Nanobody variants against an Enterobacteriaceae DUF2635 domain-containing protein

The target was a DUF2635 domain-containing protein from Enterobacteriaceae: MNKMKVKAAPGMKFPMEDNARKYITTEAVIVENTAYYRRAVQDGDLILVAEEPETAEQDTGPEKAKVKKEKQVGSDE

The starting nanobody, numbered sequentially along its chain, was: QWQLVESGGGLVQAGGSLRLSCTASGFPSPILGMGWYRQTAGNEREWVAFIKRNGVARYADSVKGRFTISRDNAKNTVYLQMNSLKPEDTAVYYCAANARIPGSSWGGNEIYWGQGTPVTVSS

Structure prediction before any mutation:
């Protein structure tokens, strides 16, 4: 649970934490689950993307929208 | 259960106008933004316009200057005013809402989709 897959909200470019000249845009990228990126998700500037089947280390699959309703994206920091 | 209800689609001549609307209801968590995507047969959905809760609107290049997105927060409704319509604007238009996941203590979010409203622009 130390990484998450995100893309920017439509039409937006969101600067990466470790390099402000690089941006998260329409393609999903995997980032560290840091306060920087969590704040962006909370504000709707980044959108969580479900993982493909079998690729999620923390969970069993990419059906997170339907499975995640019962499992919280936690406050375990 | 949440709903996204689109309306306003139909048939219009090139050069004409349509106004789409989408009302969100039953969402248990805050909606962070709403927008529109469109899709033609055999292609992936294409982003059209998006407006954040704070009022910031963004548009795809293909519609800038012709389409305007706006919102009514009191009604949880987003509008897409489509002017100077072209035949290439023909598509099924989908409402999209970016909302926080219910019960997420740290504030995770996701995209929710409407069922789509068809728009046909004849020459």
């Amino acid at each position: 649970m130390n990484k998450m897959k995100v893309k920017a909200a439509p039409g937006m470019k969101f600067p990466m934490e470790d390099n402000a000249r690089k941006y998260i845009t329409t393609e999903a990228v995997i980032v560290e689950n840091t306060a920087y990126y969590r704040r962006a998700v909370q504000d709707g500037d980044l959108i969580l993307v479900a993982e493909e089947p079998e690729t999620a280390e923390q969970d069993t699959g990419p059906e997170k929208a339907k499975v995640k309703k019962e499992k919280q994206v936690g406050s375990d920091e | 259960q949440w709903q996204l209800v689109e309306s306003g689609g139909g048939l219009v001549q090139a050069g004409g106008s349509l106004r789409l609307s989408c009302t969100a209801s039953g969402f248990p968590s805050p909606i962070l933004g709403m927008g529109w995507y469109r899709q033609t047969a055999g292609n992936e959905r294409e982003w059209v316009a998006f407006i954040k809760r704070n009022g910031v609107a963004r548009y795809a290049d293909s519609v800038k200057g012709r389409f305007t997105i706006s919102r009514d927060n009191a009604k949880n409704t987003v509008y897409l005013q489509m002017n100077s319509l072209k035949p290439e604007d023909t598509a099924v238009y989908y409402c999209a809402a970016n909302a926080r996941i219910p019960g997420s203590s740290w504030g995770g979010n996701e995209i929710y989709w409407g069922q789509g409203t068809p728009v046909t622009v004849s020459s």

Binding was never measured; all structures and outcomes here are computed predictions.

The first mutant carried Pro28→Gln in CDR1, where proline made no steady contact with the target. The variant was predicted to bind better and became the running best. Glutamine made no steady contact either, so although the pose shifted, the contacts did not explain the gain.

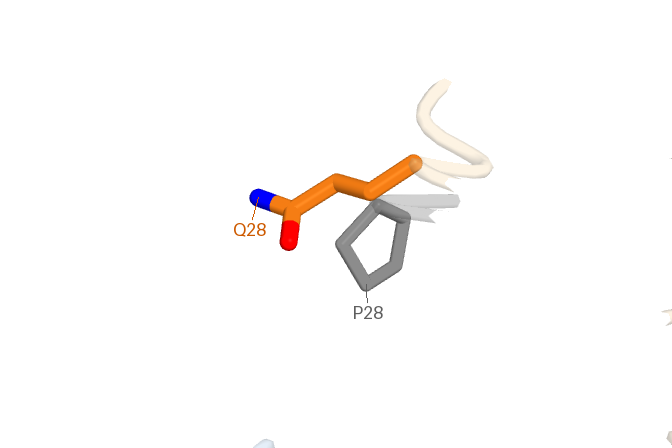
Pro28→Gln, with the old side chain gray and the new one orange; target residues, blue in other close-ups, are too distant to appear. Throughout, dashed lines are the polar contacts of just the one model drawn; a bond that most other predictions lack is treated as absent in the text.

Asn109→Thr changed a CDR3 residue that hydrogen-bonded to the target backbone at Val41, Leu46 and Leu48. Predicted affinity after the edit was sharply reduced. The binder could no longer be placed reliably, perhaps because threonine's shorter side chain could not reproduce the amide's hydrogen bonds.

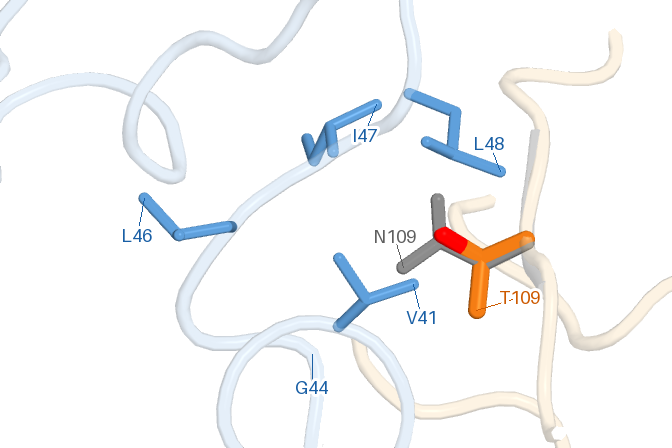
Asn109→Thr laid onto the earlier pose, with target Val41, Gly44 and Leu46 to Leu48.

Asn98→Asp put a charge on a CDR3 residue that rested against target Ile47. The substitution greatly reduced predicted affinity. No dependable pose emerged; a carboxylate would probably be costly to bury beside that hydrophobic side chain.

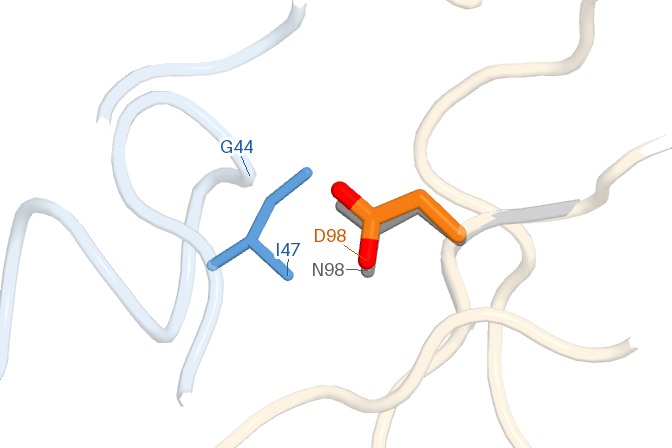
Asn98→Asp laid onto the earlier pose, with target Gly44 and Ile47.

Arg58→Thr shortened a CDR2 side chain that lay against target Gly11. Grafting it onto the running best improved the modelled grip, and it was carried forward with Gln28. Threonine hydrogen-bonded to the backbone of target Pro10 and touched both Gly11 and Met12, suggesting that a compact hydroxyl-bearing residue suited this loop better than a long, charged one.

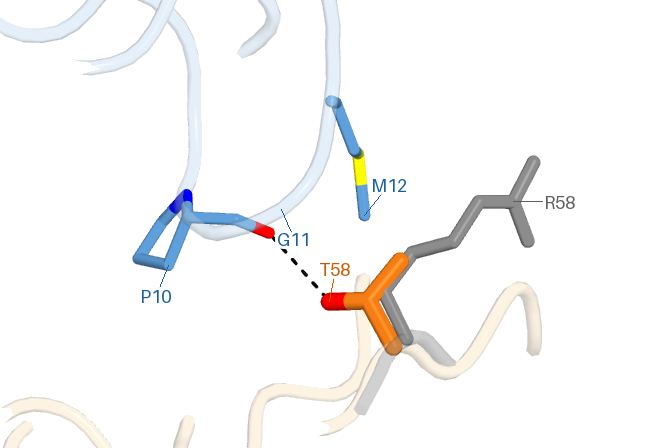
Arg58→Thr with target Pro10, Gly11 and Met12.

Gly107→Thr added a side chain in CDR3, where glycine grazed target Val41 and Gln42. The variant brought no predicted gain or loss and was set aside. Threonine only brushed Gln42, while binder Trp106 traded its backbone hydrogen bond to that residue for packing, possibly an even exchange.

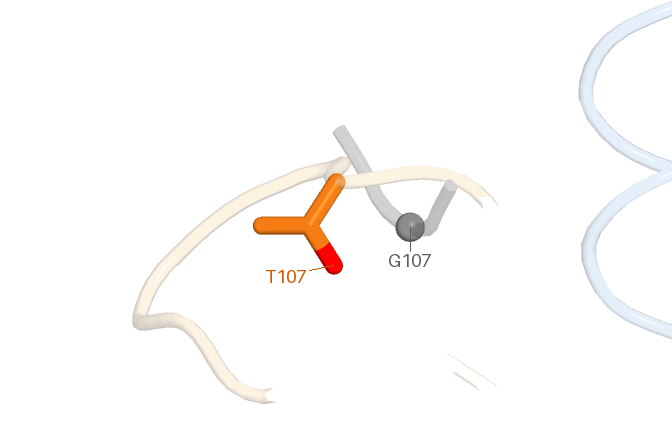
Gly107→Thr, with the old binder laid onto the new pose.

Trp106→Glu replaced a CDR3 residue that packed against target Met4, Arg38, Val41 and Leu48 and made a backbone hydrogen bond to Gln42. Computed affinity after the edit was reduced. Glutamate merely skimmed target Asn33, Arg38 and Gln42, and its charge was probably a poor substitute for a broad ring on this largely nonpolar patch.

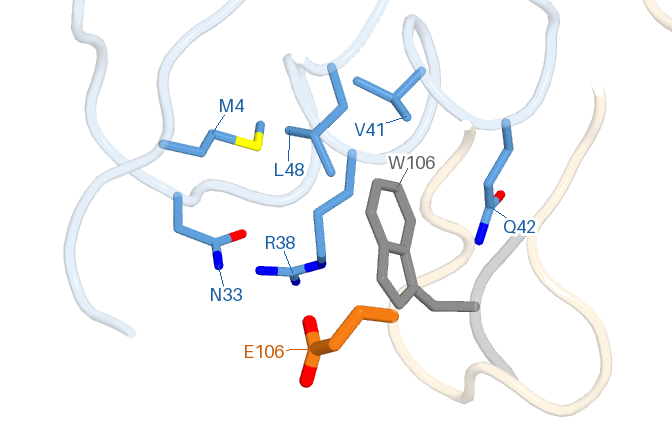
Trp106→Glu with target Met4, Asn33, Arg38, Val41, Gln42 and Leu48.

Asn98→Ser trimmed the CDR3 side chain lying on target Ile47. The substitution cut predicted affinity severely. Serine hardly reached Ile47, and binder Leu32 lost target Asp43 as the pose moved. The lost packing apparently outweighed new contacts made by binder Trp106 and Asn109.

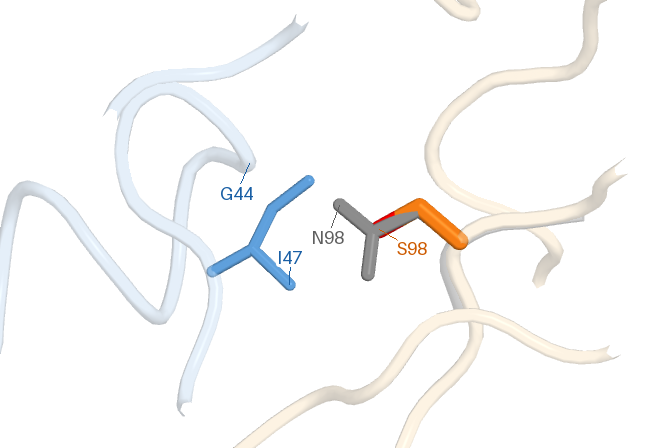
Asn98→Ser with target Gly44 and Ile47.

Glu110→Pro altered a CDR3 position with no lasting target contact. Adding it to the running best loosened the predicted grip. Proline also stayed clear of the target, but binder Trp106 lost its backbone hydrogen bond to target Gln42, while binder Phe50 gained target Ala9. The rigid ring may have distorted CDR3.

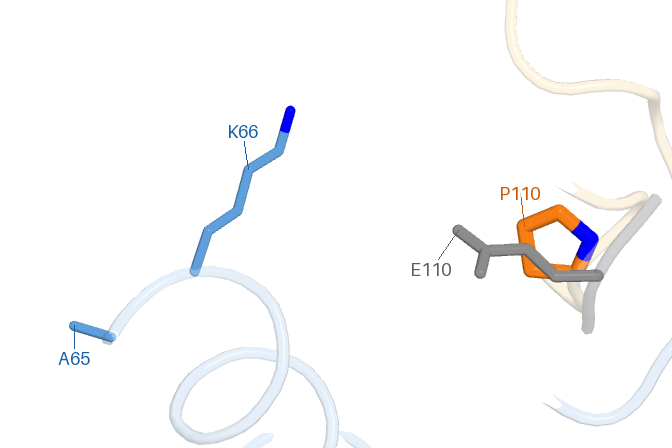
Glu110→Pro with target Ala65 and Lys66.

Arg100→Tyr swapped a CDR3 residue that leaned on Gln42 in the target's helix and hydrogen-bonded to its backbone. The variant was predicted to bind about equally well and was not kept. Tyrosine preserved both interactions, though binder Leu32 slipped off target Asp43, so arginine's charge seemed dispensable.

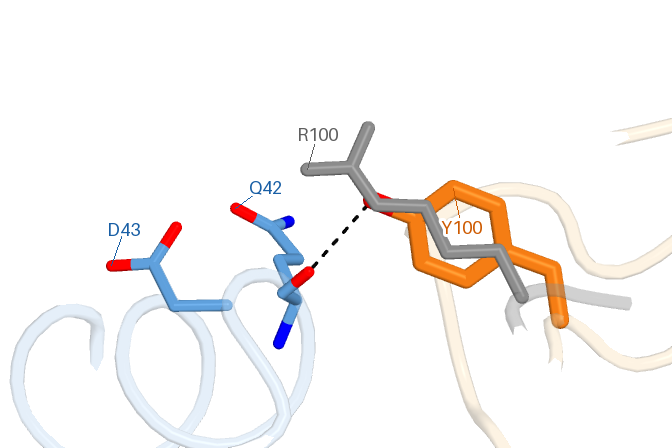
Arg100→Tyr with target Gln42 and Asp43.

Phe50→Leu removed a CDR2 aromatic ring that sat on target Pro10. Expected affinity after the edit was lower. Leucine touched both Ala9 and Pro10, but binder Asn98 came away from target Ile47. Aromatic faces pack well against proline, and this one may have helped hold the binder in position.

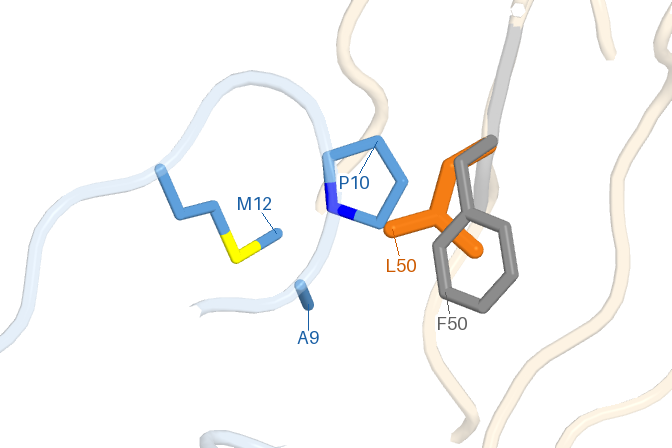
Phe50→Leu with target Ala9, Pro10 and Met12, the old binder laid onto the new pose.

Arg100→Met placed a nonpolar chain where arginine packed against target Gln42 and bonded to its backbone. The substitution was neutral for predicted affinity and was left out. Methionine kept the packing without the hydrogen bond, and binder Leu32 exchanged target Asp43 for Gln42. That bond probably added little.

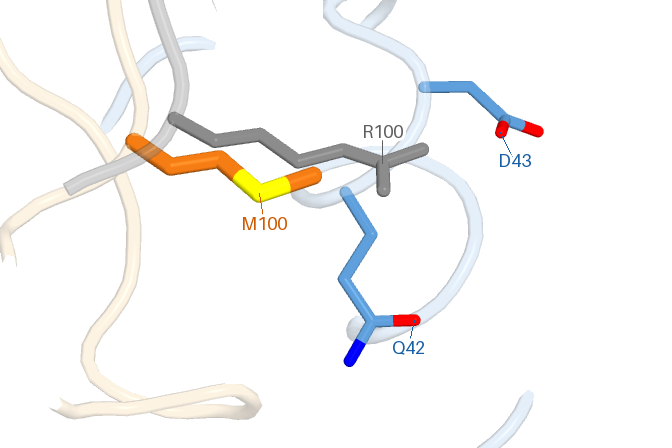
Arg100→Met with target Gln42 and Asp43.

Asn98→Phe brought a large ring to the CDR3 position touching target Ile47. Grafted onto the running best, it weakened the modelled grip. Phenylalanine reached target Pro10 as well as Ile47, and CDR2 gained contacts, but binder Ile111 lost Ile47. The ring was perhaps too bulky to share that surface.

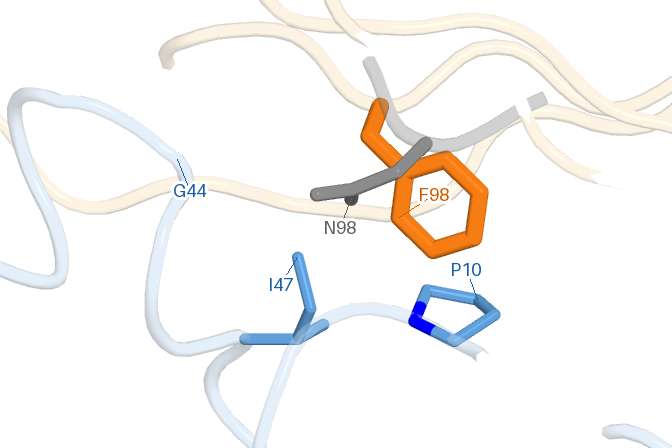
Asn98→Phe with target Pro10, Gly44 and Ile47.

Arg100→Asn shortened the residue that both packed and hydrogen-bonded at target Gln42. The variant showed neither gain nor loss in the prediction, so arginine stayed. Asparagine retained the bond to the backbone but not the packing, suggesting that neither interaction was essential by itself.

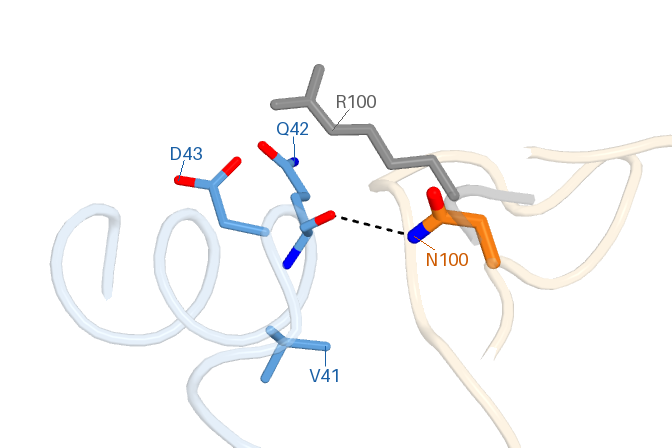
Arg100→Asn with target Val41, Gln42 and Asp43.

Gly107→Ser gave a small polar side chain to the position that lightly touched target Val41 and Gln42. Predicted affinity was essentially unchanged, and glycine was retained. Like threonine, serine just grazed Gln42, and binder Trp106 again swapped its hydrogen bond for packing. The site seemed to tolerate small side chains without using them.

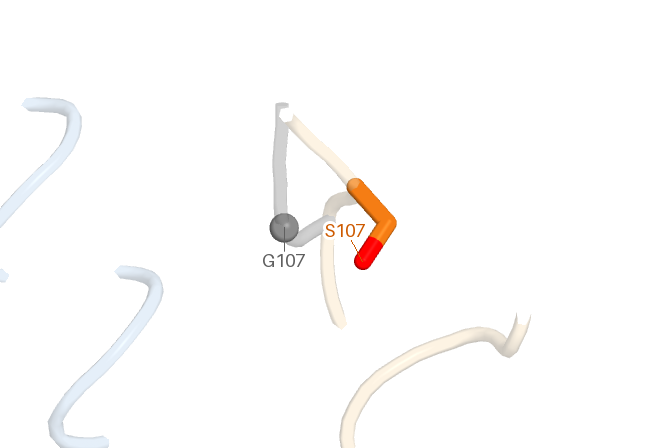
Gly107→Ser, with the old binder laid onto the new pose.

Ile111→Asp made an acid of a hydrophobic CDR3 residue resting on target Ile47. The substitution had little effect on computed affinity and was not adopted. Aspartate scarcely met Ile47, binder Asn109 stopped packing against target Val41, and binder Phe50 picked up target Ala9. The isoleucine contact was probably secondary.

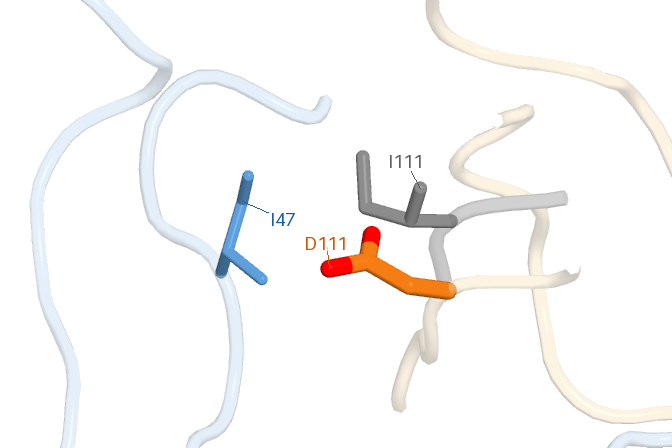
Ile111→Asp with target Ile47.

Glu110→Met removed a CDR3 charge that had no steady partner on the target. Grafting it onto the running best left the predicted grip about the same, and it went no further. Methionine found no partner either, which fitted the idea that proline's cost here came from constraining the backbone.

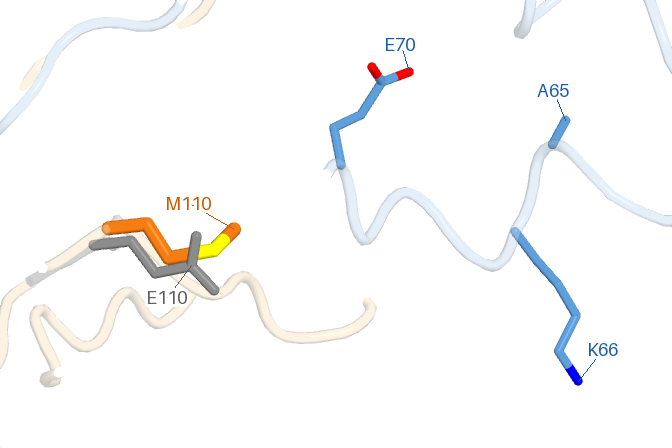
Glu110→Met with target Ala65, Lys66 and Glu70.

Val56→Thr introduced a hydroxyl in CDR2, where valine only brushed target Met12. The variant was predicted to bind no better and no worse, and valine remained. Threonine settled against Met12, but the similarly shaped side chain apparently changed too little to matter.

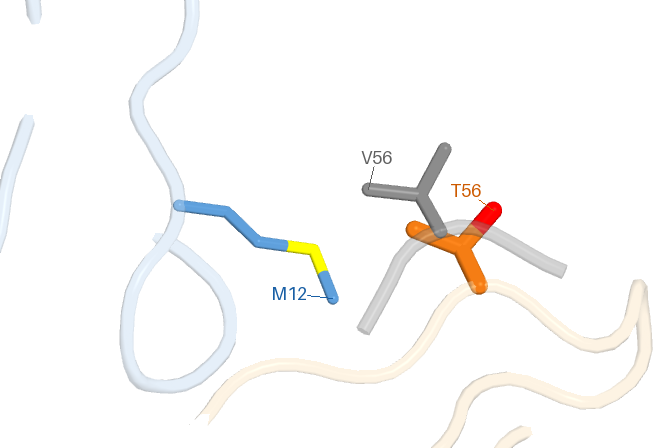
Val56→Thr with target Met12.

Asn98→Leu replaced the amide against target Ile47 with a nonpolar side chain of similar size. Predicted affinity after the edit improved, making this mutant the running best. Leucine packed against target Gly44 as well as Ile47, and binder Ile111 kept its contact. It likely matched the hydrophobic surface while filling more space than serine and crowding less than phenylalanine.

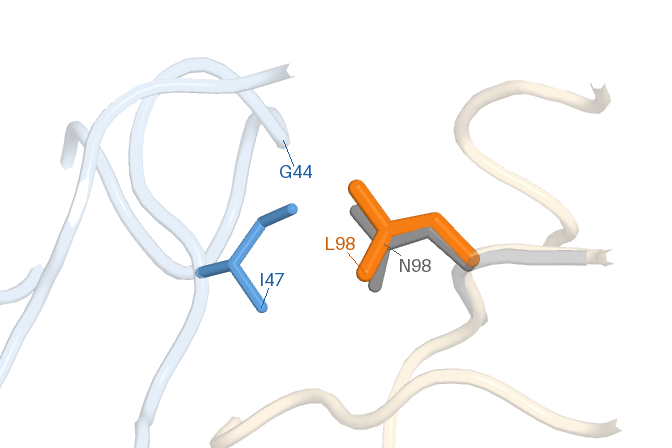
Asn98→Leu with target Gly44 and Ile47, the old binder laid onto the new pose.

The best design overall combined Pro28→Gln, Arg58→Thr and Asn98→Leu. Its interface was modelled with confidence, and it was predicted to bind far better than the start. Its sequence was: QWQLVESGGGLVQAGGSLRLSCTASGFQSPILGMGWYRQTAGNEREWVAFIKRNGVATYADSVKGRFTISRDNAKNTVYLQMNSLKPEDTAVYYCAALARIPGSSWGGNEIYWGQGTPVTVSS

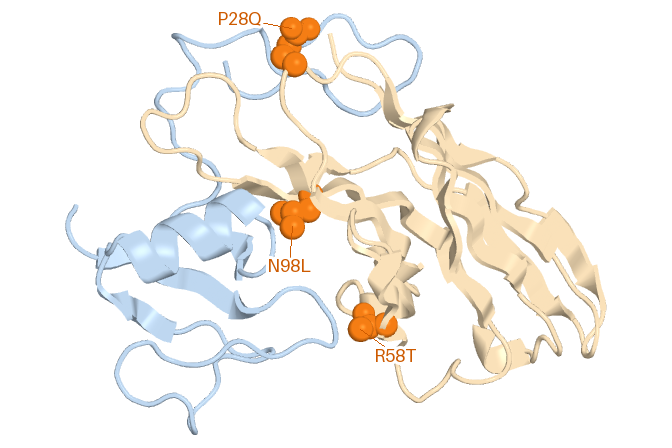
The final complex, with the target pale blue, the binder pale orange and side chains that differ from the start as orange spheres.

The predictions favored a binder that engaged two parts of the target. Against the helix and strand spanning target Arg38 to Leu48, CDR3 did best with a large aromatic at 106, asparagine at 109 to hydrogen-bond to the target backbone, and a medium-sized aliphatic residue at 98. Against the target's Pro10 to Met12 loop, CDR2 did best with an aromatic at 50 and threonine at 58. Glutamine was preferred to proline at binder position 28, for unclear reasons. Packing by binder Leu32 and Trp47, and the salt bridge from binder Lys52 to target Asp45, were present in the final model, but those positions were never varied.

Binder positions 56, 100, 107 and 111 accepted the replacements tried without benefit. The predictions disfavored an acid at 98 or 106, a very small or bulky residue at 98, leucine at 50, threonine at 109 and proline at 110.